# Residue swaps in a nanobody designed against the PhiH1 repressor

The starting design is a 122-residue nanobody that sits on the PhiH1 repressor mainly through its CDR2 and CDR3 loops. All structures and binding outcomes here come from computation, not measurement.

Target sequence: MRLSGSWQSVWDDRILEWMRENEGTGTPKEVHDSGLVRVSRTQVGRRMKKLAENGLLTHVGNGAYVITDEGKAYLDEEYDAEEGVYINGSGPTEPSTSADAETNDV

Starting design: QVQLVESGGGLVQPGGSLRLSCAASGFRLSGSSAGWYRQAPGKQRELVARFYSSRLTIYADSVKGRFTISGDNAKNTVYLQMNSLKPEDTAVYYCNAERFASRRGGEEYEYWGQGTQVTVSS

The two are predicted to dock like this:
């Protein structure tokens, strides 16, 4: 079960899931036009801004957002969105060495 | 261990083309933003192009319409196709990769290649 924050709405997980399935990027218009959420484009924009204020997205200009490592970890039950901390120390760390390199996107 | 390996630089005549490559190892580019910066002698390093996804790329105004950045997730590589090259494009070109994280100081996971020289001259 995902550890959602009290600041979240019911649509936030669908927004994050769409982002992850679409190369990790998106605008409020793209998310709205996907049909996955039943709220206006303006409300989608407000949710994406709130997600960014809480570290699950980041704004990169021109109205576009990117899902963060924290956003992906939240979807995978590895990040507590209320407390803003990784579960069991599973956060992003130093790059792996070539001897131990394993490519995983979570 | 993280590495960015650049290739494709060289000497070219004005109006010519070059394709730069940046291969990443030790991490997946799909979890990062990758881009190209350049630095001419006596000038500050400037953004040329940055790739976030097939639907989100950013270009410096001076290169729009001439340069195209793209990624190949299967090869863990980002490319810069440079067309209609001008003498003003002469610089050392650097590959950069940046992981997205929200913790304090979240821009600290930034990696640079060694640079490749591009010279546009008659």
């Amino acid at each position: 079960m995902r550890l959602s924050g009290s600041w979240q709405s019911v649509w936030d997980d669908r927004i994050l899931e769409w982002m992850r399935e679409n190369e990790g990027t998106g605008t409020p218009k793209e998310v709205h036009d996907s049909g996955l959420v039943r709220v206006s484009r303006t409300q989608v924009g407000r949710r994406m801004k709130k997600l960014a204020e809480n570290g699950l997205l980041t704004h990169v200009g021109n109205g576009a957002y990117v899902i963060t490592d924290e956003g992906k970890a939240y979807l995978d039950e590895e990040y507590d969105a209320e407390e803003g901390v990784y579960i069991n120390g599973s956060g992003p760390t130093e790059p792996s060495t070539s001897a131990d390199a394993e490519t995983n996107d979570v | 261990q993280v590495q960015l390996v650049e290739s494709g630089g060289g000497l070219v005549q004005p109006g010519g083309s070059l394709r730069l490559s940046c291969a990443a190892s030790g991490f997946r580019l799909s979890g990062s933003s990758a881009g190209w910066y350049r630095q001419a002698p006596g000038k500050q390093r400037e953004l040329v192009a940055r790739f976030y996804s097939s639907r989100l790329t950013i270009y410096a105004d001076s290169v729009k319409g001439r340069f195209t950045i793209s990624g190949d997730n299967a090869k863990n590589t980002v490319y810069l196709q440079m067309n209609s090259l001008k003498p003003e494009d002469t610089a050392v070109y650097y590959c950069n990769a940046e992981r997205f994280a929200s913790r304090r100081g979240g821009e600290e996971y930034e990696y640079w290649g060694q640079g490749t020289q591009v010279t546009v001259s008659s």

Numbering is sequential along each chain, not by antibody convention. In CDR2, Ser53, Ser54 and Arg55 hydrogen-bond to the target loop from Asn22 to Thr25. The binder's Tyr52, Leu56 and Phe100 cover a strand surface formed by target Thr58, Val60, Ala64 and Val66. In CDR3, Arg99, Phe100 and Ser102 meet an acidic stretch of target helix at Asp69 and Glu70. Each mutant is made from the best design so far, the incumbent, and compared with it.

## 1. Arg28 to Ile, Tyr52 to Phe, Arg55 to Phe, Tyr111 to Arg

Tyr52 rests on target Val60 and Val66, while Arg55 hydrogen-bonds to target Asn22 and Thr25 and forms a salt bridge with Glu30. The binder's Arg28 and Tyr111 make no stable contact.

Predicted affinity is far lower, and no reliable pose emerges. Losing the polar bonds of Arg55 is a plausible cause, though the swaps cannot be separated.

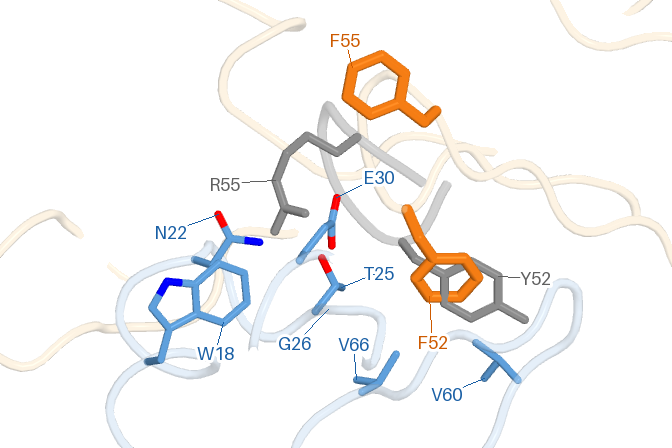
Tyr52 to Phe and Arg55 to Phe, with old side chains in gray, new ones in orange, and target residues including Thr25, Glu30, Val60 and Val66 in blue. Each close-up shows one of several predicted models, with close polar atoms joined by dashes; the text counts only contacts that most of the models share.

## 2. Ser30 to Thr, Arg55 to Ile, Ser102 to Arg, Tyr111 to Asn

Ser30 grazes target Lys72, Arg55 bonds to target Asn22, Thr25 and Glu30, and Ser102 lies against target Gly55 and hydrogen-bonds to Glu70. The binder's Tyr111 has no regular partner.

The mutant comes out far behind in the prediction and cannot be placed with confidence. Isoleucine can form neither the salt bridge nor the side-chain hydrogen bonds of Arg55, which may contribute.

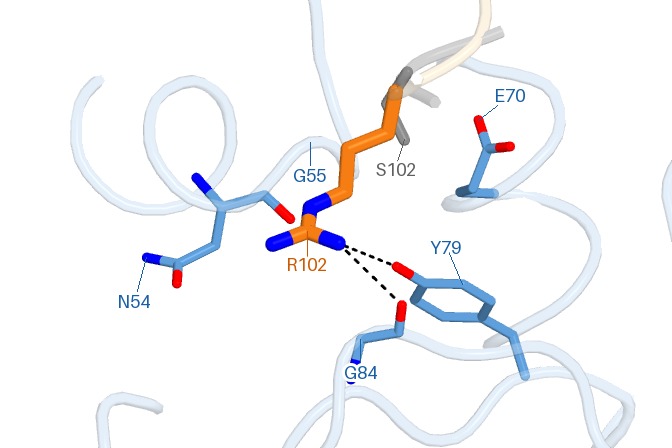
Ser102 to Arg beside target Asn54, Gly55, Glu70 and Tyr79.

## 3. Phe100 to Lys

The Phe100 ring lies on target Thr58 and Val66, and its backbone hydrogen-bonds to that of target Asp69.

This swap underperforms in silico. The binder adopts a different pose, in which Lys100 only brushes target Asp69. A flexible, charged chain probably covers the strand surface less well than a flat ring.

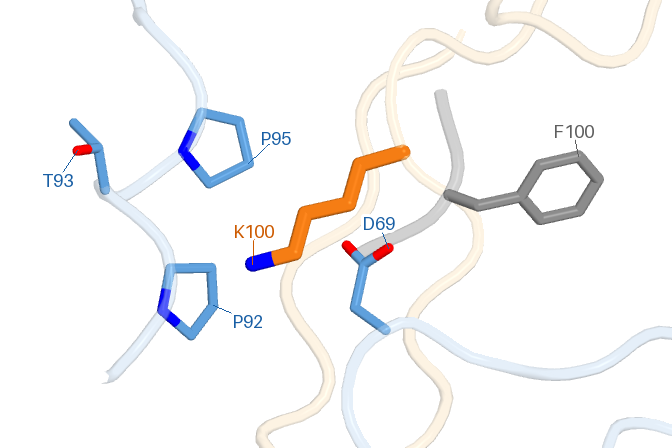
Phe100 to Lys near target Asp69, Pro92 and Pro95, with the old binder laid onto the new pose.

## 4. Tyr52 to Arg

Tyr52 sits against target Val60 and Val66.

The swap is predicted to weaken binding greatly, and it leaves no dependable pose. The valine side chains offer nothing to offset a positive charge, so arginine is probably costly to bury there.

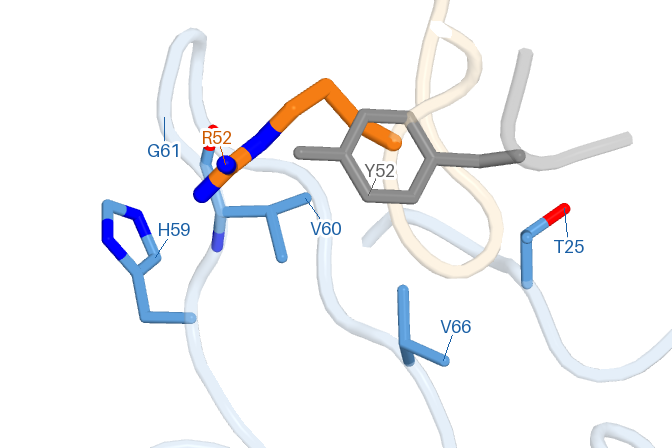
Tyr52 to Arg near target Thr25, Val60 and Val66, with the mutant laid onto the earlier pose.

## 5. Tyr52 to Val

The same tyrosine, in contact with target Val60 and Val66, becomes a small branched residue.

Predicted affinity is much lower, and the binder's placement is uncertain. Hydrophobicity alone seems insufficient, as valine probably lacks the reach and broad face of a ring.

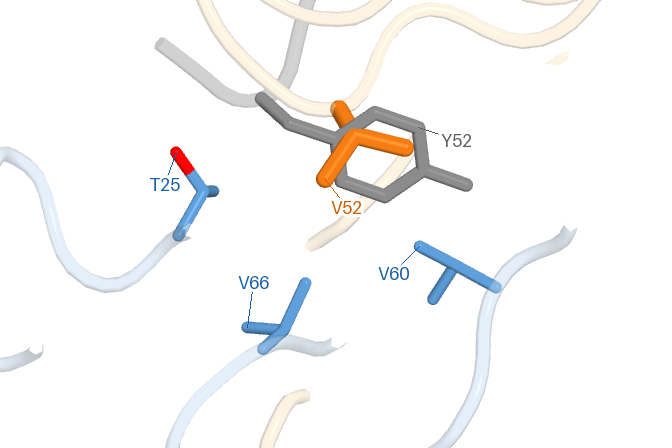
Tyr52 to Val beside target Thr25, Val60 and Val66.

## 6. Phe27 to Tyr, Ser54 to Leu, Leu56 to Ser, Tyr109 to Leu

Ser54 hydrogen-bonds to target Glu23, Leu56 nestles against target Thr25 and Ala64, and Tyr109 skims target Pro92 and Glu94. The binder's Phe27 makes no lasting contact.

In silico, the mutant underperforms by a wide margin, with no credible pose. The CDR2 swaps are the likelier causes, since one removes a hydrogen-bonding hydroxyl and the other a nonpolar contact.

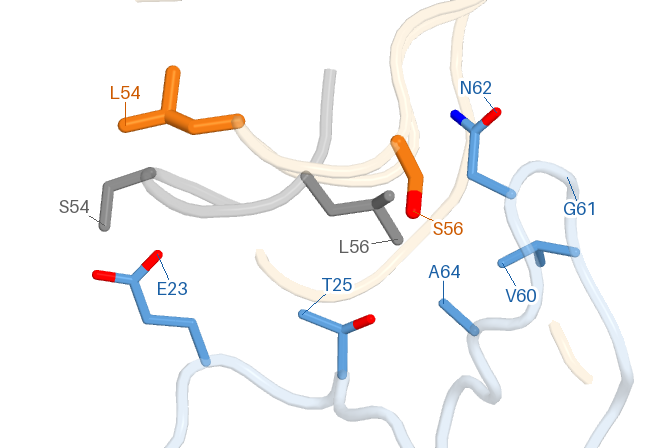
Ser54 to Leu and Leu56 to Ser near target Glu23, Thr25 and Ala64.

## 7. Arg99 to Tyr, Phe100 to His

Arg99 forms a salt bridge with target Asp69. Phe100 bonds to that residue's backbone and covers target Thr58 and Val66.

The pair comes out behind in the prediction. The binder sits differently, with Tyr99 holding no stable contact and His100 only grazing target Asp69 and Lys72. The lost charge pair, the smaller and more polar ring, or both may be responsible.

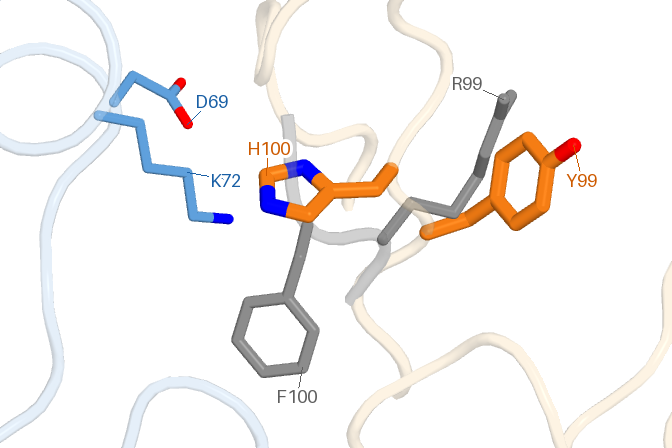
Arg99 to Tyr and Phe100 to His near target Asp69 and Lys72, with the old binder laid onto the new pose.

## 8. Tyr52 to Ser, Ser53 to Asn, Phe100 to Tyr, Ala101 to Val

Tyr52 and Phe100 cover the strands around target Val66. Ser53 contacts target Glu23 and hydrogen-bonds to Thr25, while the binder's Ala101 lightly touches target Asp69 and Glu70.

These swaps are predicted to weaken binding sharply, and no trustworthy pose results. Removing the ring at position 52 could be enough, as mutants 4 and 5 suggest, but the individual effects are unresolved.

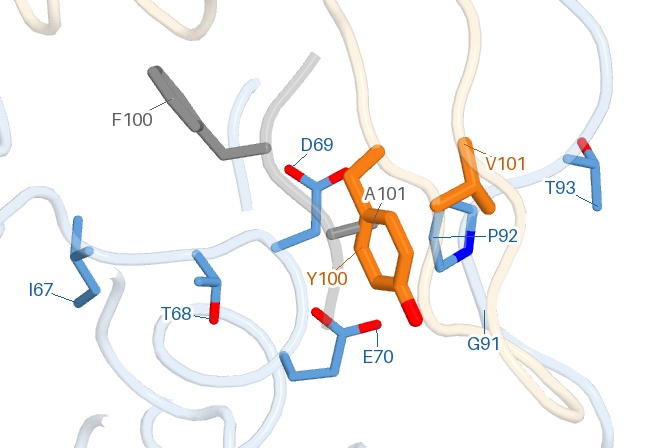
Phe100 to Tyr and Ala101 to Val near target Thr68, Asp69 and Glu70, with the mutant laid onto the earlier pose.

## 9. Arg55 to Thr, Arg103 to Trp

Arg55 links target Asn22, Thr25 and Glu30, whereas the binder's Arg103 has no consistent partner.

Predicted affinity is lower. The pose shifts, and Trp103 hydrogen-bonds to target Glu70 and lies against it, Tyr86 and Pro92. Thr55 merely brushes target Asn22 and Thr25. The tryptophan's contacts apparently do not repay the loss of the Arg55 network.

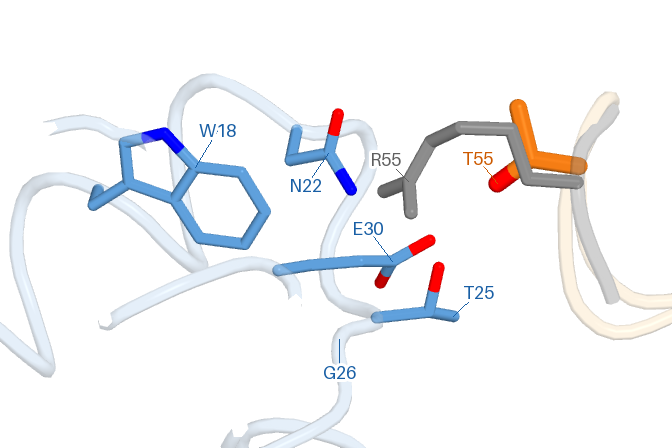
Arg55 to Thr beside target Asn22, Thr25 and Glu30.

## 10. Leu29 to Gly, Phe100 to Tyr, Ser102 to Arg, Glu110 to Asp

Phe100 contacts target Thr58, Val66 and the Asp69 backbone, and Ser102 meets target Gly55 and Glu70. The binder's Leu29 and Glu110 make no persistent contact.

The mutant comes out ahead in the prediction and becomes the incumbent, carrying all four swaps forward. In a shifted pose, Tyr100 keeps the old contacts and adds target Val60. Arg102 retains a backbone bond to target Glu70 and hydrogen-bonds to target Tyr79 and the Asn54 backbone. Elsewhere, the binder's Ser30 backbone gains a bond to target Lys72, and Ala101 settles against target Asp69. Wider strand coverage and arginine's reach may both help, but no swap is isolated.

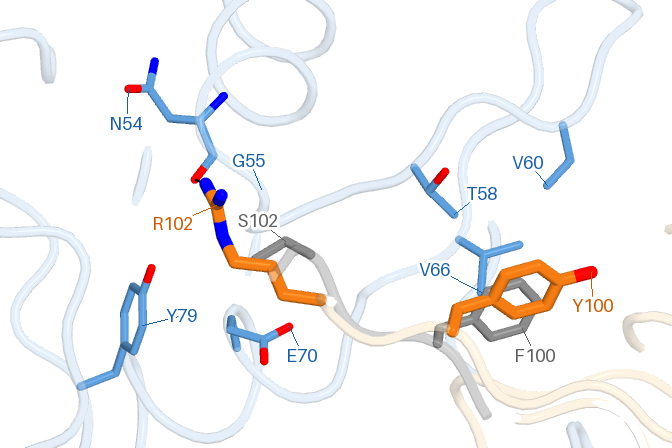
Phe100 to Tyr and Ser102 to Arg among target Asn54, Thr58, Val60, Val66, Glu70 and Tyr79.

## 11. Ala101 to Lys

In the new incumbent, Ala101 rests against target Asp69.

The swap is predicted to weaken binding. The pose shifts, and Lys101 only skims target Thr68, Asp69 and Glu70. Despite the nearby acids it forms no salt bridge, which suggests that fit matters more than charge here.

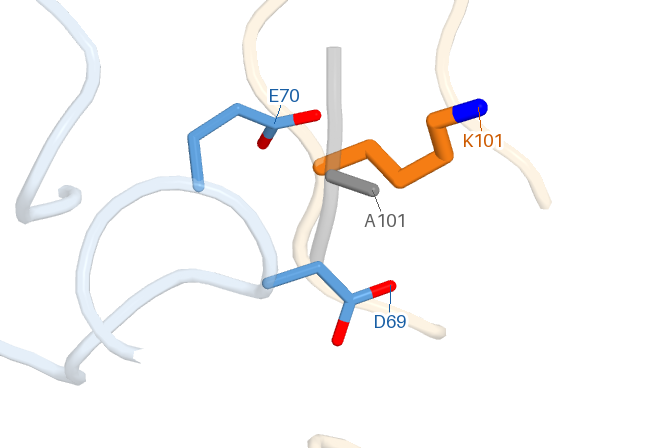
Ala101 to Lys beside target Asp69 and Glu70.

## 12. Gly31 to Trp

Gly31, in CDR1, makes glancing contact with target Val66, Ile67 and Lys72.

This mutant falls far behind in the prediction. It takes a different pose, where Trp31 finds no lasting partner. The bulky indole probably cannot fit where glycine approaches the target.

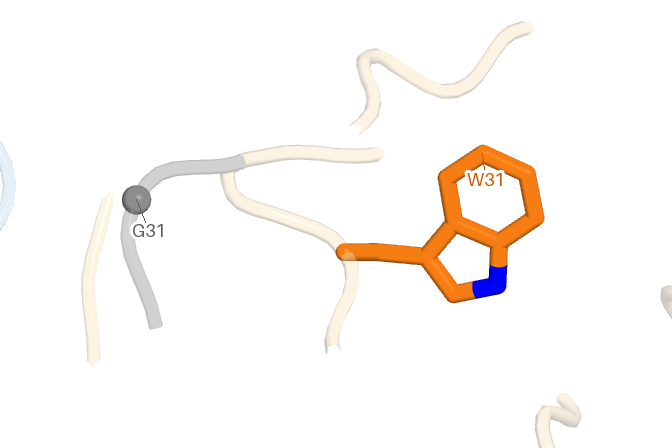
Gly31 to Trp, with the old binder laid onto the new pose and no target residue close enough to draw.

## 13. Tyr52 to Val, Tyr100 to Leu

Both tyrosines lie on target Val60 and Val66, and Tyr100 also contacts target Thr58 and the Asp69 backbone.

Predicted affinity is far lower, with no well-defined pose. Aliphatic chains seem to be poor substitutes for the rings, although valine at 52 is damaging alone in mutant 5, so leucine's share is unknown.

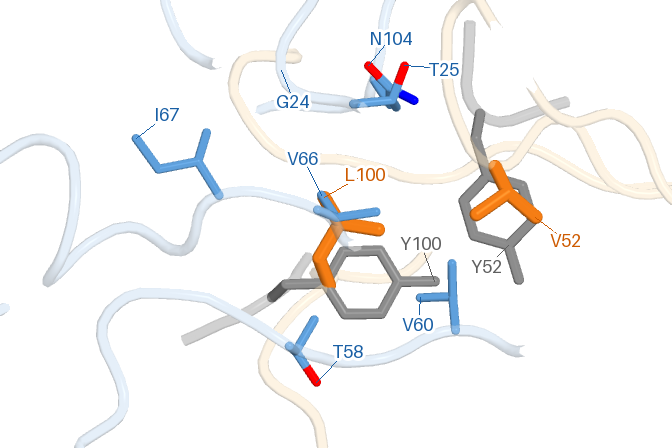
Tyr52 to Val and Tyr100 to Leu near target Thr58, Val60 and Val66, with the mutant laid onto the earlier pose.

## 14. Leu56 to Gln, Tyr100 to Val

Leu56 touches target Thr25 and Ala64, while Tyr100 spans target Thr58, Val60 and Val66.

The pair underperforms heavily in silico and yields no reliable placement. A more polar residue at 56 and a shorter one at 100 plausibly both reduce nonpolar packing on the strands.

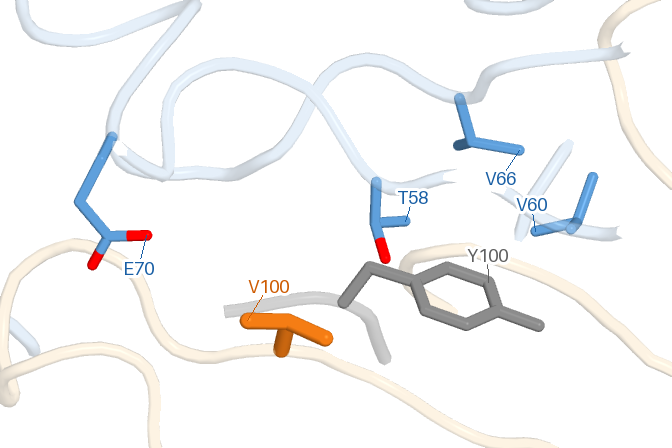
Tyr100 to Val near target Thr58, Val60 and Val66, with the mutant laid onto the earlier pose.

## 15. Tyr52 to Phe

Tyr52 lies against target Val60 and Val66.

Predicted affinity is higher, and Phe52 is carried forward in the new incumbent. The pose shifts, but the ring touches the same valines, so the contacts do not explain the gain. Shedding a hydroxyl may make the ring easier to bury. The result also suggests that the loss in mutant 1 stems from its other swaps.

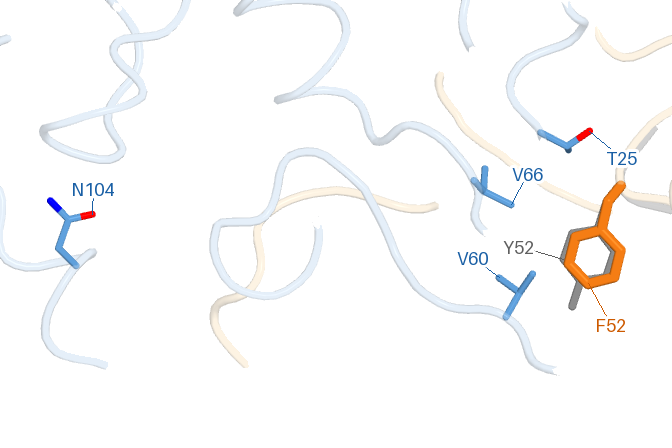
Tyr52 to Phe beside target Thr25, Val60 and Val66.

## 16. Gly31 to Ser, Ala101 to Gly

Gly31 grazes target Ile67 and Lys72, and Ala101 sits against target Asp69.

The mutant outperforms the incumbent in silico, and both swaps are kept. Ser31 hydrogen-bonds to target Lys72 and the Ile67 backbone, rests on target Thr68, and bonds through its own backbone to target Asp69. As the pose shifts, Gly101 makes only light contact and Phe52 leaves target Val66. The serine's bonds are a likely source of the gain, though glycine may help by making room.

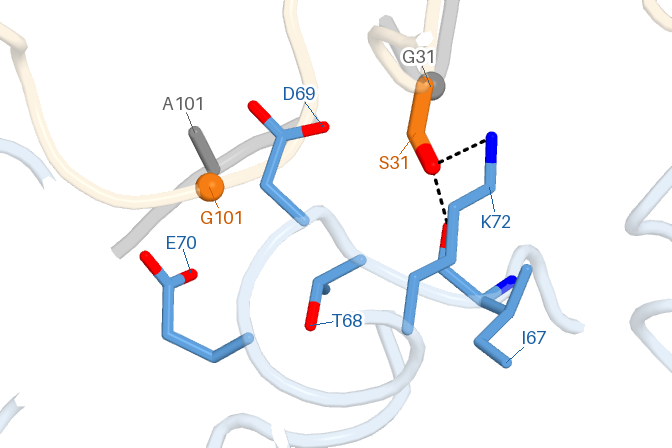
Gly31 to Ser and Ala101 to Gly beside target Ile67, Thr68, Asp69, Glu70 and Lys72.

## The final design and what the target wants

Mutant 16 is the best design overall, with predicted affinity far higher than the start and a confidently modelled interface. It differs from the start in having Gly29, Ser31, Phe52, Tyr100, Gly101, Arg102 and Asp110.

Final design: QVQLVESGGGLVQPGGSLRLSCAASGFRGSSSSAGWYRQAPGKQRELVARFFSSRLTIYADSVKGRFTISGDNAKNTVYLQMNSLKPEDTAVYYCNAERYGRRRGGEEYDYWGQGTQVTVSS

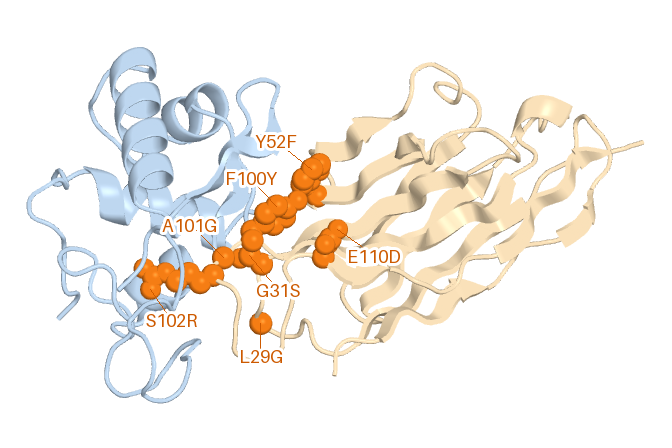
The final complex, with the target in pale blue, the binder in pale orange and side chains that differ from the start as orange spheres.

The predictions favor aromatic rings on the target's strands: Phe52 on target Val60, and Tyr100 across target Thr58, Val60, Val66 and nearby Thr68. Nonpolar Leu56 extends this packing to target Ala64.

Around that patch they favor polar partners. The binder's small Ser53 and Ser54 bond to target Thr25 and Glu23, while Arg55 and Arg99 pair with target Glu30 and Asp69. Ser31 bonds along target Ile67 to Lys72, and the long Arg102 reaches target Glu70, Tyr79 and Gly84. Of the retained swaps, only Phe52 is tested alone.

The predictions disfavor small or charged residues in place of either ring, a bulky residue at binder position 31, and lysine at 101. Every mutant that replaces Arg55 or Leu56 also falls behind, always alongside other swaps, so both appear worth keeping.